# Side-chain swaps in a nanobody against a gamma-butyrobetaine hydroxylase-like domain

The target was the gamma-butyrobetaine hydroxylase-like N-terminal domain-containing protein from Pseudomonadota.

Target sequence: MNNIPVEIRLLKNRTVLVLTYGDEPKNLPAEFLRVYSPSAEVRGHGVGQDVLQTGKADVQIADLQPVGQYALKISFSDGHDSGLYDWAYLHRLAYGYDAMWQEYLDKLAAAGASRFEEK

Starting nanobody, numbered sequentially along the chain: EVQLVESGGGVVQPGGSLRLSCAASGFTISDYYMYWYRQAAGIERELIASIWGGGIKFYVDSVKGRFTISRDNSENTMYLQMNSLRAEDTGLYYCARTPFSVRGSVPGGERGIDYWGQGTLVTVSS

Co-folded model of the target and the binder:
């Protein structure tokens, strides 16, 4: 299984990261990356301890930092910078986007929460 | 002594192509994050592409589908193939490096760049 992209592109508005696997570009919205951040702040310390992220619809990718040859650290416009995305996880996000995004929307609905900041 | 020497710049008509080279000495190119930046007159230097350990390539959106970064580890040289050139591509093109031990920044930051080349001029004019 080749889970390492051959090409990475950040779209001009910094809201979409494009990872190309072979000849298949996969679009990963910044919000999706943010709400599925692998950081302990989001995932918690054990199975089923994920913290539902809300109000992230407008986040942008502020920075991409390659880490060694195994991962990408992604920093967001809301100040979150503790997520280290290894290549396998990015591949899972890229190919699982439709199902995972719907699962996230379902969790928001069940919690009565919103993708948009309270104002 | 670390050196980065760019070459391959020149004058080309819109729609044309150029291939830039960045010859590295004093270090092994595959042990570093390597970058191409460009600077037009009166504008801040901007990242256009980078190539990382393992050969992963990053591109900014403005060169999408037109530029290809590559490297030849046996020649210790990085390349930028530029196709479908436009007037706005005119500028000085620099190569640069960041050690793997220092985290780089790819969306346009110069964080961690410890060496720059002198630049090679690309002029796209009719």

All structures and binding effects described here were predicted by a model, and none was measured in a laboratory.

## 1. I56T

According to the model, I56T weakened the interface with the target. In the parent sequence, Ile56 of the binder's CDR2 loop rested against target Ile4, Ile8 and Trp87. The mutant could not be placed reliably, but a smaller, polar threonine probably suited this hydrophobic patch poorly.

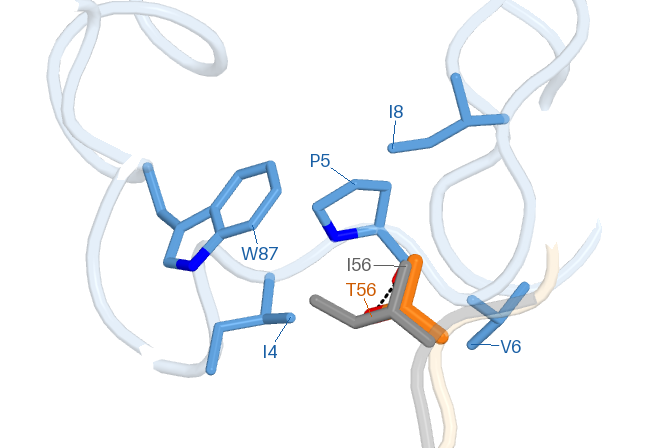
I56T beside target Ile4, Ile8 and Trp87, with the old side chain gray, the new one orange and target residues blue. These views use one predicted model apiece and draw its polar contacts as dashes; the text goes by what most predictions agree on, which may be fewer bonds.

## 2. Y33W+S105N

For Y33W+S105N, the predicted binding outlook was strongly negative. Tyr33 in CDR1 had lain against target Pro66 and hydrogen-bonded to the backbone of Pro66 and Gly68, while Ser105 in CDR3 had hydrogen-bonded to target Asp63. Either larger replacement might have disrupted these bonds, but no dependable structure emerged, and neither swap was tested alone.

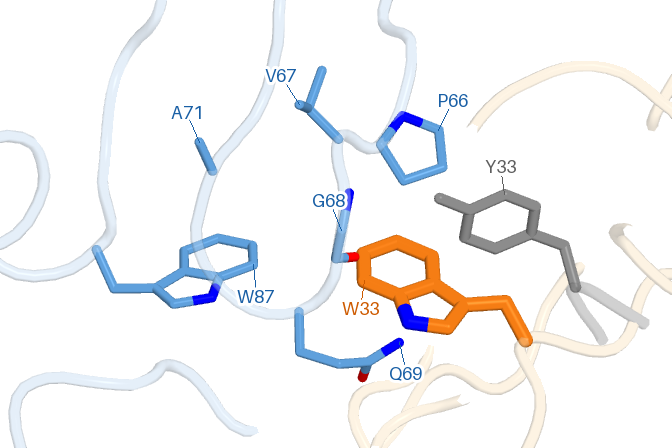
Y33W near target Pro66, Gly68 and Gln69.

## 3. S101L

S101L gave what was predicted to be a poorer binder than the parent sequence. Neither serine nor leucine at this CDR3 position held a consistent contact with the target. Elsewhere, binder Asp61 gained a salt bridge to target Arg9, while binder Tyr59 left that arginine, and the hydrogen bonds from binder Tyr33 to target Pro66 and from binder Gly54 to target Gln69 disappeared. The cost may therefore have been indirect.

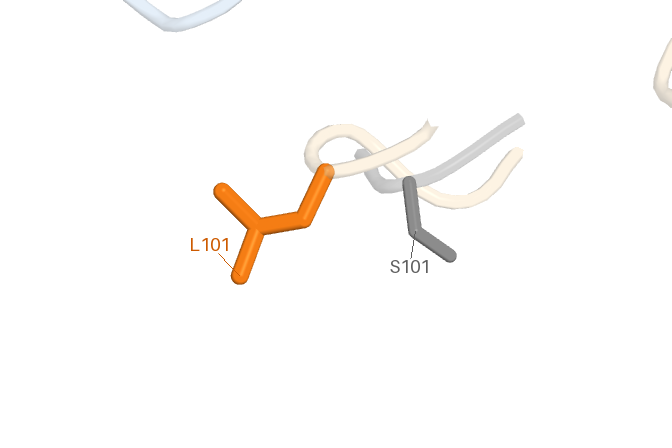
S101L, with no target residue near enough to be drawn.

## 4. G104V+V106G

Carrying G104V+V106G, the nanobody was modelled to bind far worse than the parent sequence. In CDR3, Gly104 had only grazed target Leu64, Gln65 and Pro66, whereas Val106 had engaged Leu64 through both packing and backbone hydrogen bonding. The mutant's placement was uncertain, leaving both crowding at 104 and lost packing at 106 as possible causes.

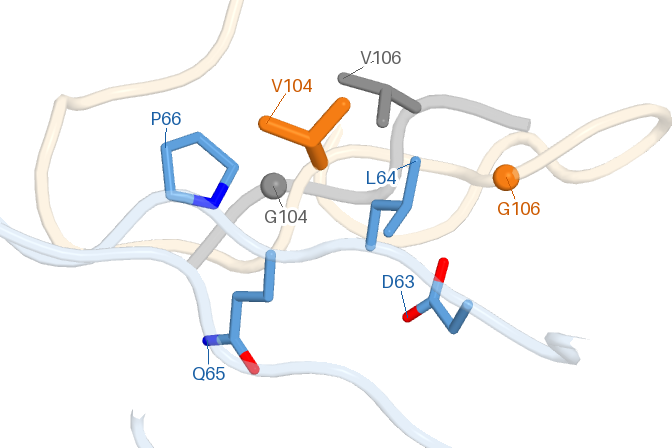
G104V+V106G alongside target Asp63, Leu64, Gln65 and Pro66.

## 5. G54V

Once G54V was introduced, predicted binding became neither tighter nor weaker. Valine kept this CDR2 position's backbone hydrogen bond to target Gln69 and added packing against it. Target Arg9 gained a salt bridge with binder Asp61 but lost its contact with binder Tyr59. There appeared to be room for valine but no net benefit, and the starting design remained the parent sequence.

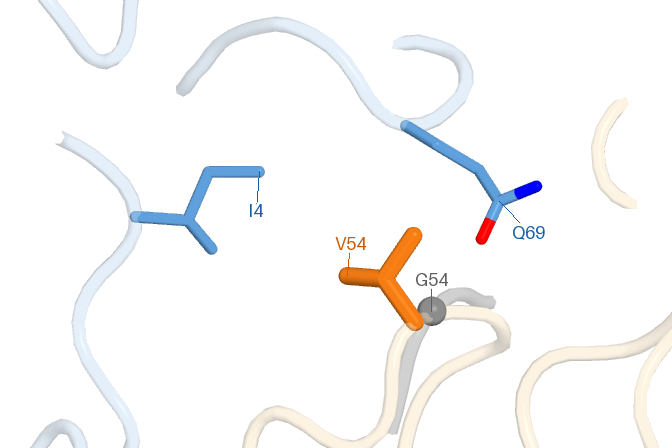
G54V with target Ile4 and Gln69.

## 6. G53Q

With G53Q, the nanobody was expected to bind more tightly. Gly53 in CDR2 had scarcely reached Gln69, in a target loop, whereas the longer glutamine lay against it. This packing seemed to outweigh the loss of hydrogen bonds from binder Tyr33 to target Pro66 and from binder Gly54 to Gln69, and of binder Tyr59's contact with target Arg9. The mutant became the parent sequence.

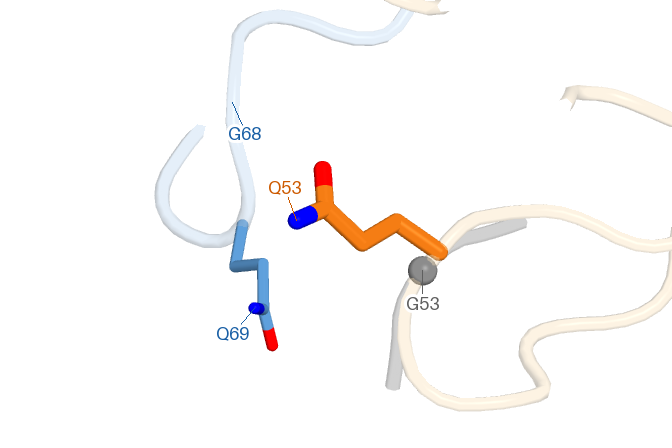
G53Q next to target Gly68 and Gln69.

## 7. G54V

The model indicated that G54V, now made beside binder Gln53, greatly weakened the interface. Binder Gly54 had only brushed target Gln69 in this parent sequence, yet the mutant yielded no trustworthy complex. Since the same swap had been neutral beside Gly53, the loop perhaps could accommodate a side chain at either position but not at both.

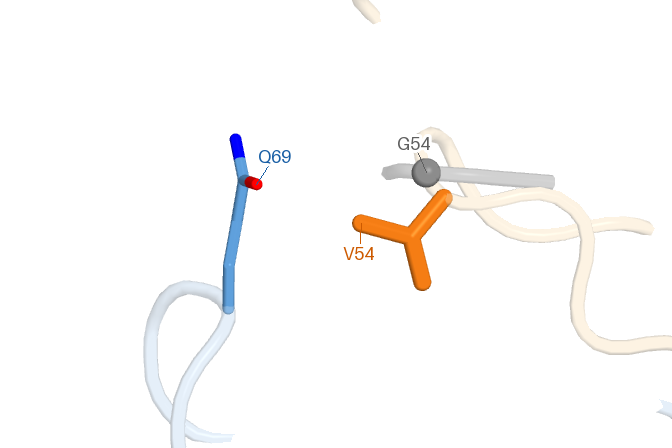
G54V beside target Gln69.

## 8. V106A

The computed outlook for V106A was strongly negative. Binder Val106 had packed against target Leu64 and paired with its backbone; alanine lost both interactions and touched target Pro66 instead. New contacts from binder Pro107 to Leu64 and from binder Arg111 to target Asp63 did not compensate. Valine's bulk probably helped hold CDR3 in register with this target strand.

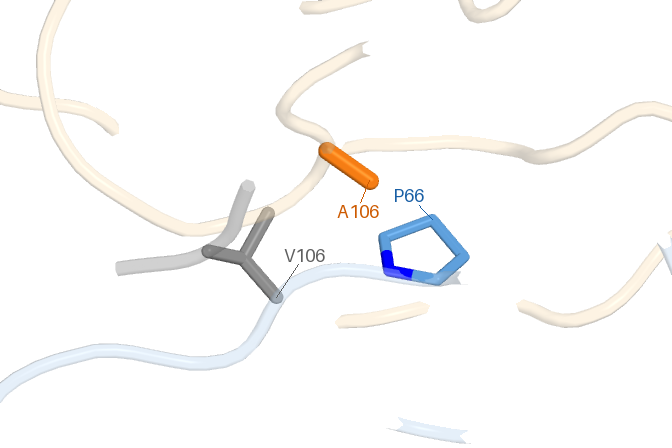
V106A near target Pro66, with the old binder laid onto the new pose.

## 9. I56T

I56T, this time alongside Gln53, was predicted to make a far poorer binder than the parent sequence. Binder Ile56 had still covered target Ile4, Ile8 and Trp87, and again no reliable arrangement was found with threonine. Gln53 apparently did not relieve the need for a hydrophobic residue here.

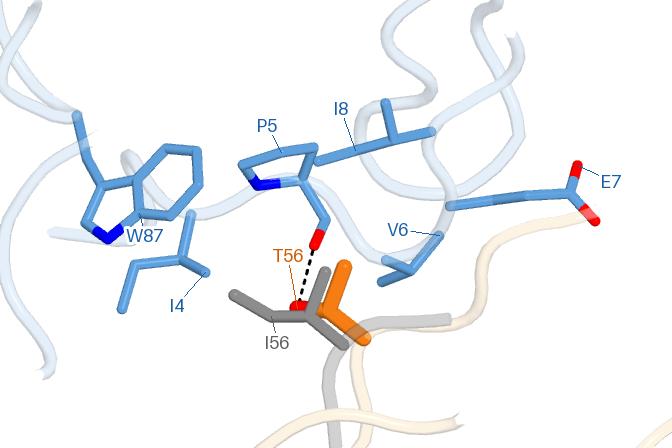
I56T facing target Ile4 through Ile8 and Trp87.

## 10. I56L

Carrying I56L, the nanobody was expected to bind much worse than the parent sequence. Leucine matches isoleucine in size and hydrophobicity but branches farther from the backbone. The model could not settle on a complex, which suggested that the patch formed by target Ile4, Ile8 and Trp87 required a particular shape as well as nonpolar character.

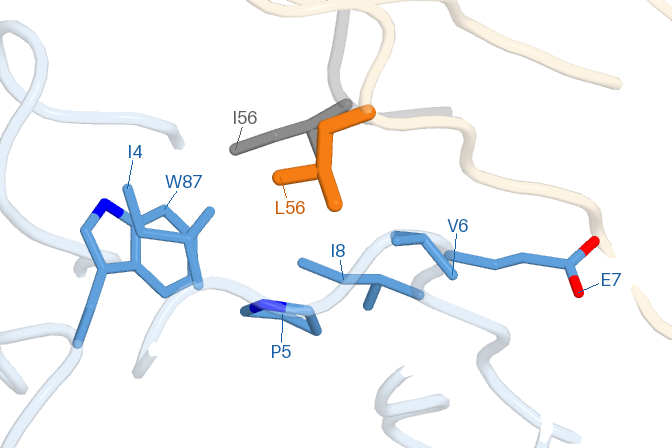
I56L near target Ile4, Ile8 and Trp87.

## 11. V106T

Once V106T was introduced, the nanobody became a weaker binder in the prediction. Threonine, similar in shape to valine, preserved the backbone pairing with target Leu64 but replaced the packing with a further hydrogen bond to that backbone. Binder Arg111 also gained a salt bridge to target Asp63. Nonpolar contact with Leu64 seemed to be worth more than these polar additions.

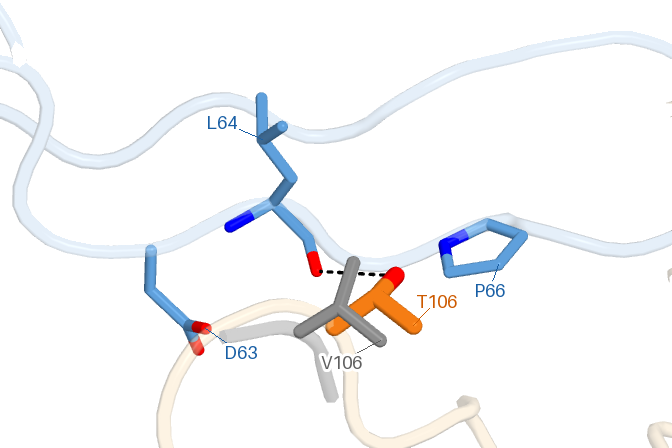
V106T with target Asp63, Leu64 and Pro66.

## 12. T98R+R103P

With T98R+R103P, binding was expected to be tighter. Both swaps lay in CDR3, where Thr98 had made no lasting target contact and Arg103 had sat near the similarly charged target Lys73. The new Arg98 and Pro103 only skimmed target Pro66 and Gln65, respectively, but binder Ser105 gained packing against Gln65, and the backbone of binder Gly108 hydrogen-bonded to target Asp63. Relief of charge repulsion or a stiffer loop might have contributed, although neither swap could be credited separately. Both were carried into the new parent sequence.

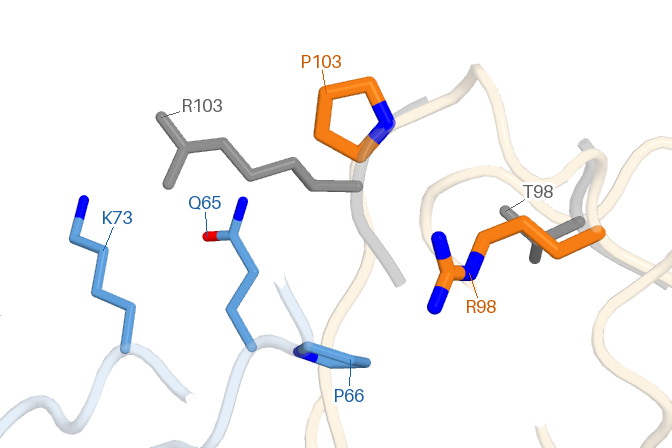
T98R+R103P with target Gln65, Pro66 and Lys73.

## 13. Y59F+S105T

In the model, Y59F+S105T severely weakened the interface. Lacking tyrosine's hydroxyl, Phe59 in CDR2 retained its contact with target Glu7 and backbone pairing with Ile8 but no longer lay against Arg9. Binder Thr105 still touched target Asp63 but lost serine's hydrogen bond to it and the contact with Gln65.

Neighbouring binder residues loosened too: Val106 and Pro107 lost packing against target Leu64 and Arg14, respectively, and Gly108 lost its bond to Asp63. A regained hydrogen bond from binder Tyr33 to target Gly68 did not offset this, and each swap's share remained unresolved.

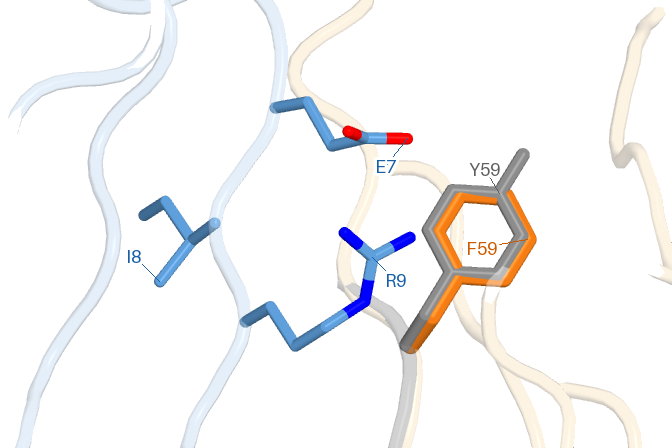
Y59F along target Glu7, Ile8 and Arg9.

## 14. Q53G

For Q53G, the modelled binding outlook was negative. Restoring glycine reduced the packing against target Gln69 to a glancing contact, although binder Tyr33 gained a hydrogen bond to target Gly68 and binder Trp52 reached target Trp87. The reversal indicated that Gln53 still mattered after the CDR3 changes, and it was retained.

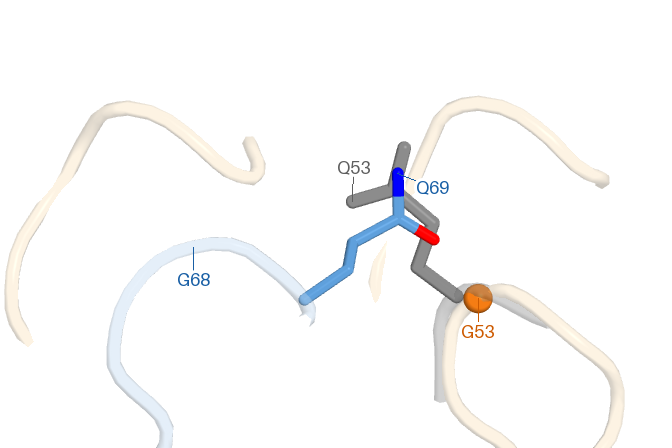
Q53G beside target Gly68 and Gln69.

## 15. R111G

R111G left the binder predicted to be on par with the parent sequence. Arg111 in CDR3 had formed a salt bridge with target Asp63 in the starting design but by now merely grazed Gln65. Glycine made no stable contact, and binder Ser105 lost its packing against Gln65. The arginine appeared dispensable, though the swap was not adopted.

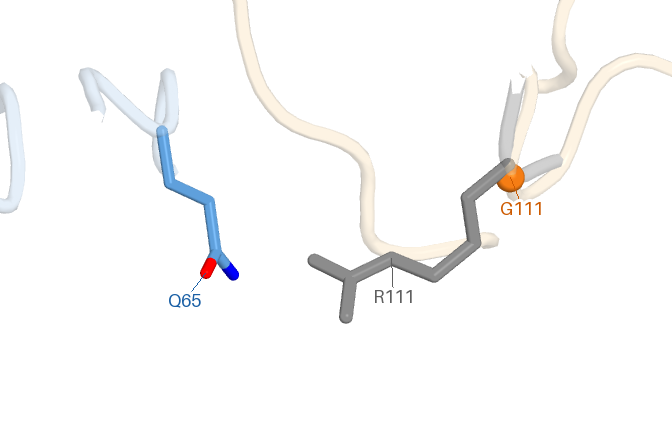
R111G near target Gln65.

## 16. K57W+F58V

Carrying K57W+F58V, the nanobody was computed to bind far worse than the parent sequence. In CDR2, the Lys57 backbone had paired with target Val6 and Ile8, while Phe58 had covered target Ile8, Arg9 and Leu10. No credible complex was obtained. Losing the phenyl ring was a plausible cause, but the bulky tryptophan could also have disturbed the pairing.

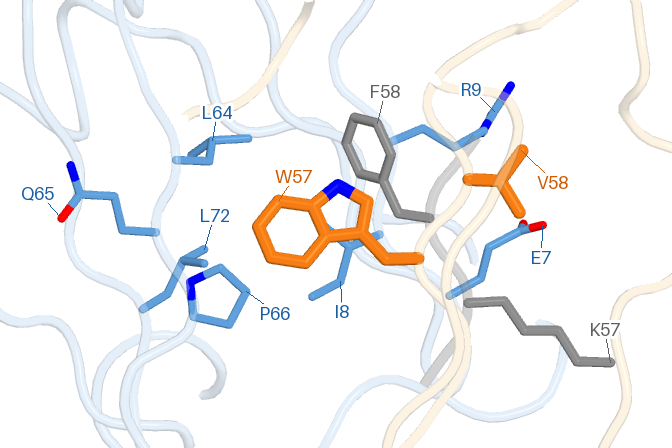
K57W+F58V with target residues including Glu7, Ile8, Arg9 and Leu64.

## 17. I56P

Once I56P was introduced, predicted binding became much weaker. Binder Pro56 still met target Ile8 and Trp87 but exchanged Ile4 for Pro5 and Glu7. Meanwhile, binder Trp52 lost contact with target Ile8 and Leu72, and binder Gln53 with target Gln69. Proline's constrained backbone may have distorted CDR2, spreading the damage to its neighbours.

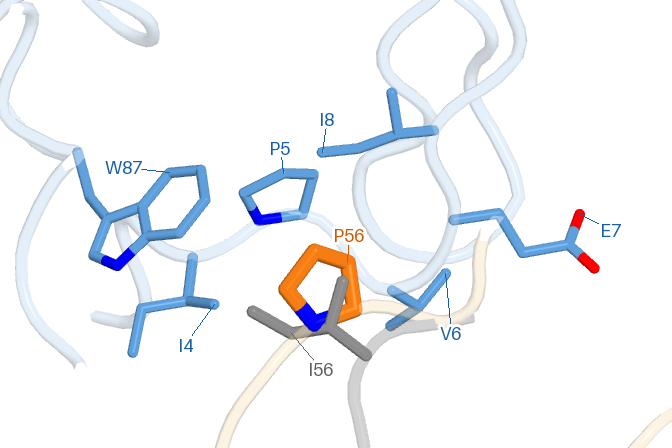
I56P among target Ile4, Pro5, Glu7, Ile8 and Trp87.

## 18. F58R+G108A

With F58R+G108A, the nanobody was expected to bind far less tightly. Binder Phe58 had rested on target Ile8, Arg9 and Leu10, and the backbone of binder Gly108 had bonded to target Asp63. The mutant's contacts could not be established. A positive charge near Arg9 and its hydrophobic neighbours might have been unfavourable, as might alanine's restriction of the CDR3 backbone.

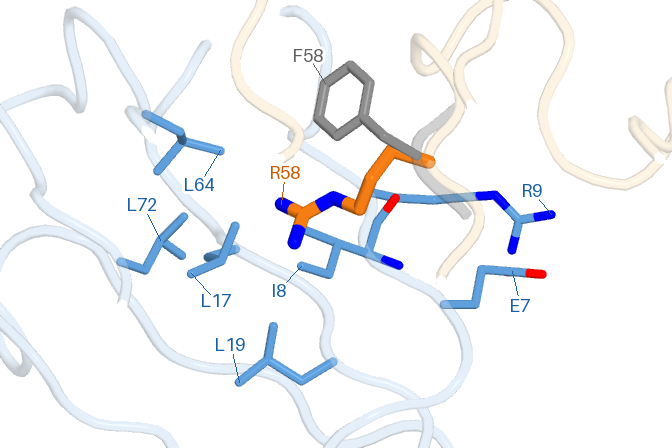
F58R laid onto the earlier design's pose, near target Ile8, Arg9, Leu64 and Leu72.

## The resulting design and the target's preferences

The best design was mutant 12, which carried G53Q+T98R+R103P. It was predicted to bind far better than the starting nanobody, and its interface was modelled with confidence.

Final sequence: EVQLVESGGGVVQPGGSLRLSCAASGFTISDYYMYWYRQAAGIERELIASIWQGGIKFYVDSVKGRFTISRDNSENTMYLQMNSLRAEDTGLYYCARRPFSVPGSVPGGERGIDYWGQGTLVTVSS

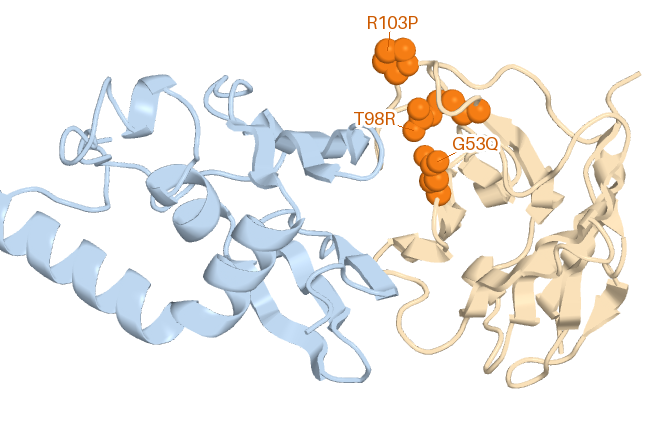
The whole final complex, with the target pale blue, the binder pale orange and side chains that differ from the start as orange spheres.

The predictions favoured a binder that engaged two target strands through backbone hydrogen bonds supported by hydrophobic packing. In CDR2, Lys57 and Tyr59 paired with the strand containing target Val6 and Ile8, while Trp52, Ile56 and Phe58 gathered around Ile8. Isoleucine was preferred at 56 over threonine, leucine and proline. Keeping Phe58 and Tyr59 also looked prudent, although they were changed only in double mutants. Framework Asp61 and Lys64, never varied, extended the contact to target Leu11, Lys12 and Arg9.

In CDR3, the model favoured a branched, nonpolar valine at 106 against target Leu64, with Ser105 and Gly108 hydrogen-bonding to target Asp63. The binder's Arg98 and Pro103 were favoured as a pair, whereas Arg111 contributed little. Nearby, binder Tyr33 covered target Pro66, and glutamine at binder position 53 supplied useful packing against target Gln69.

The predictions argued against reshaping binder Ile56, making Val106 smaller or polar, and placing valine at 54 beside Gln53. Added hydrogen bonds and salt bridges did not make up for lost packing at binder positions 53 and 106.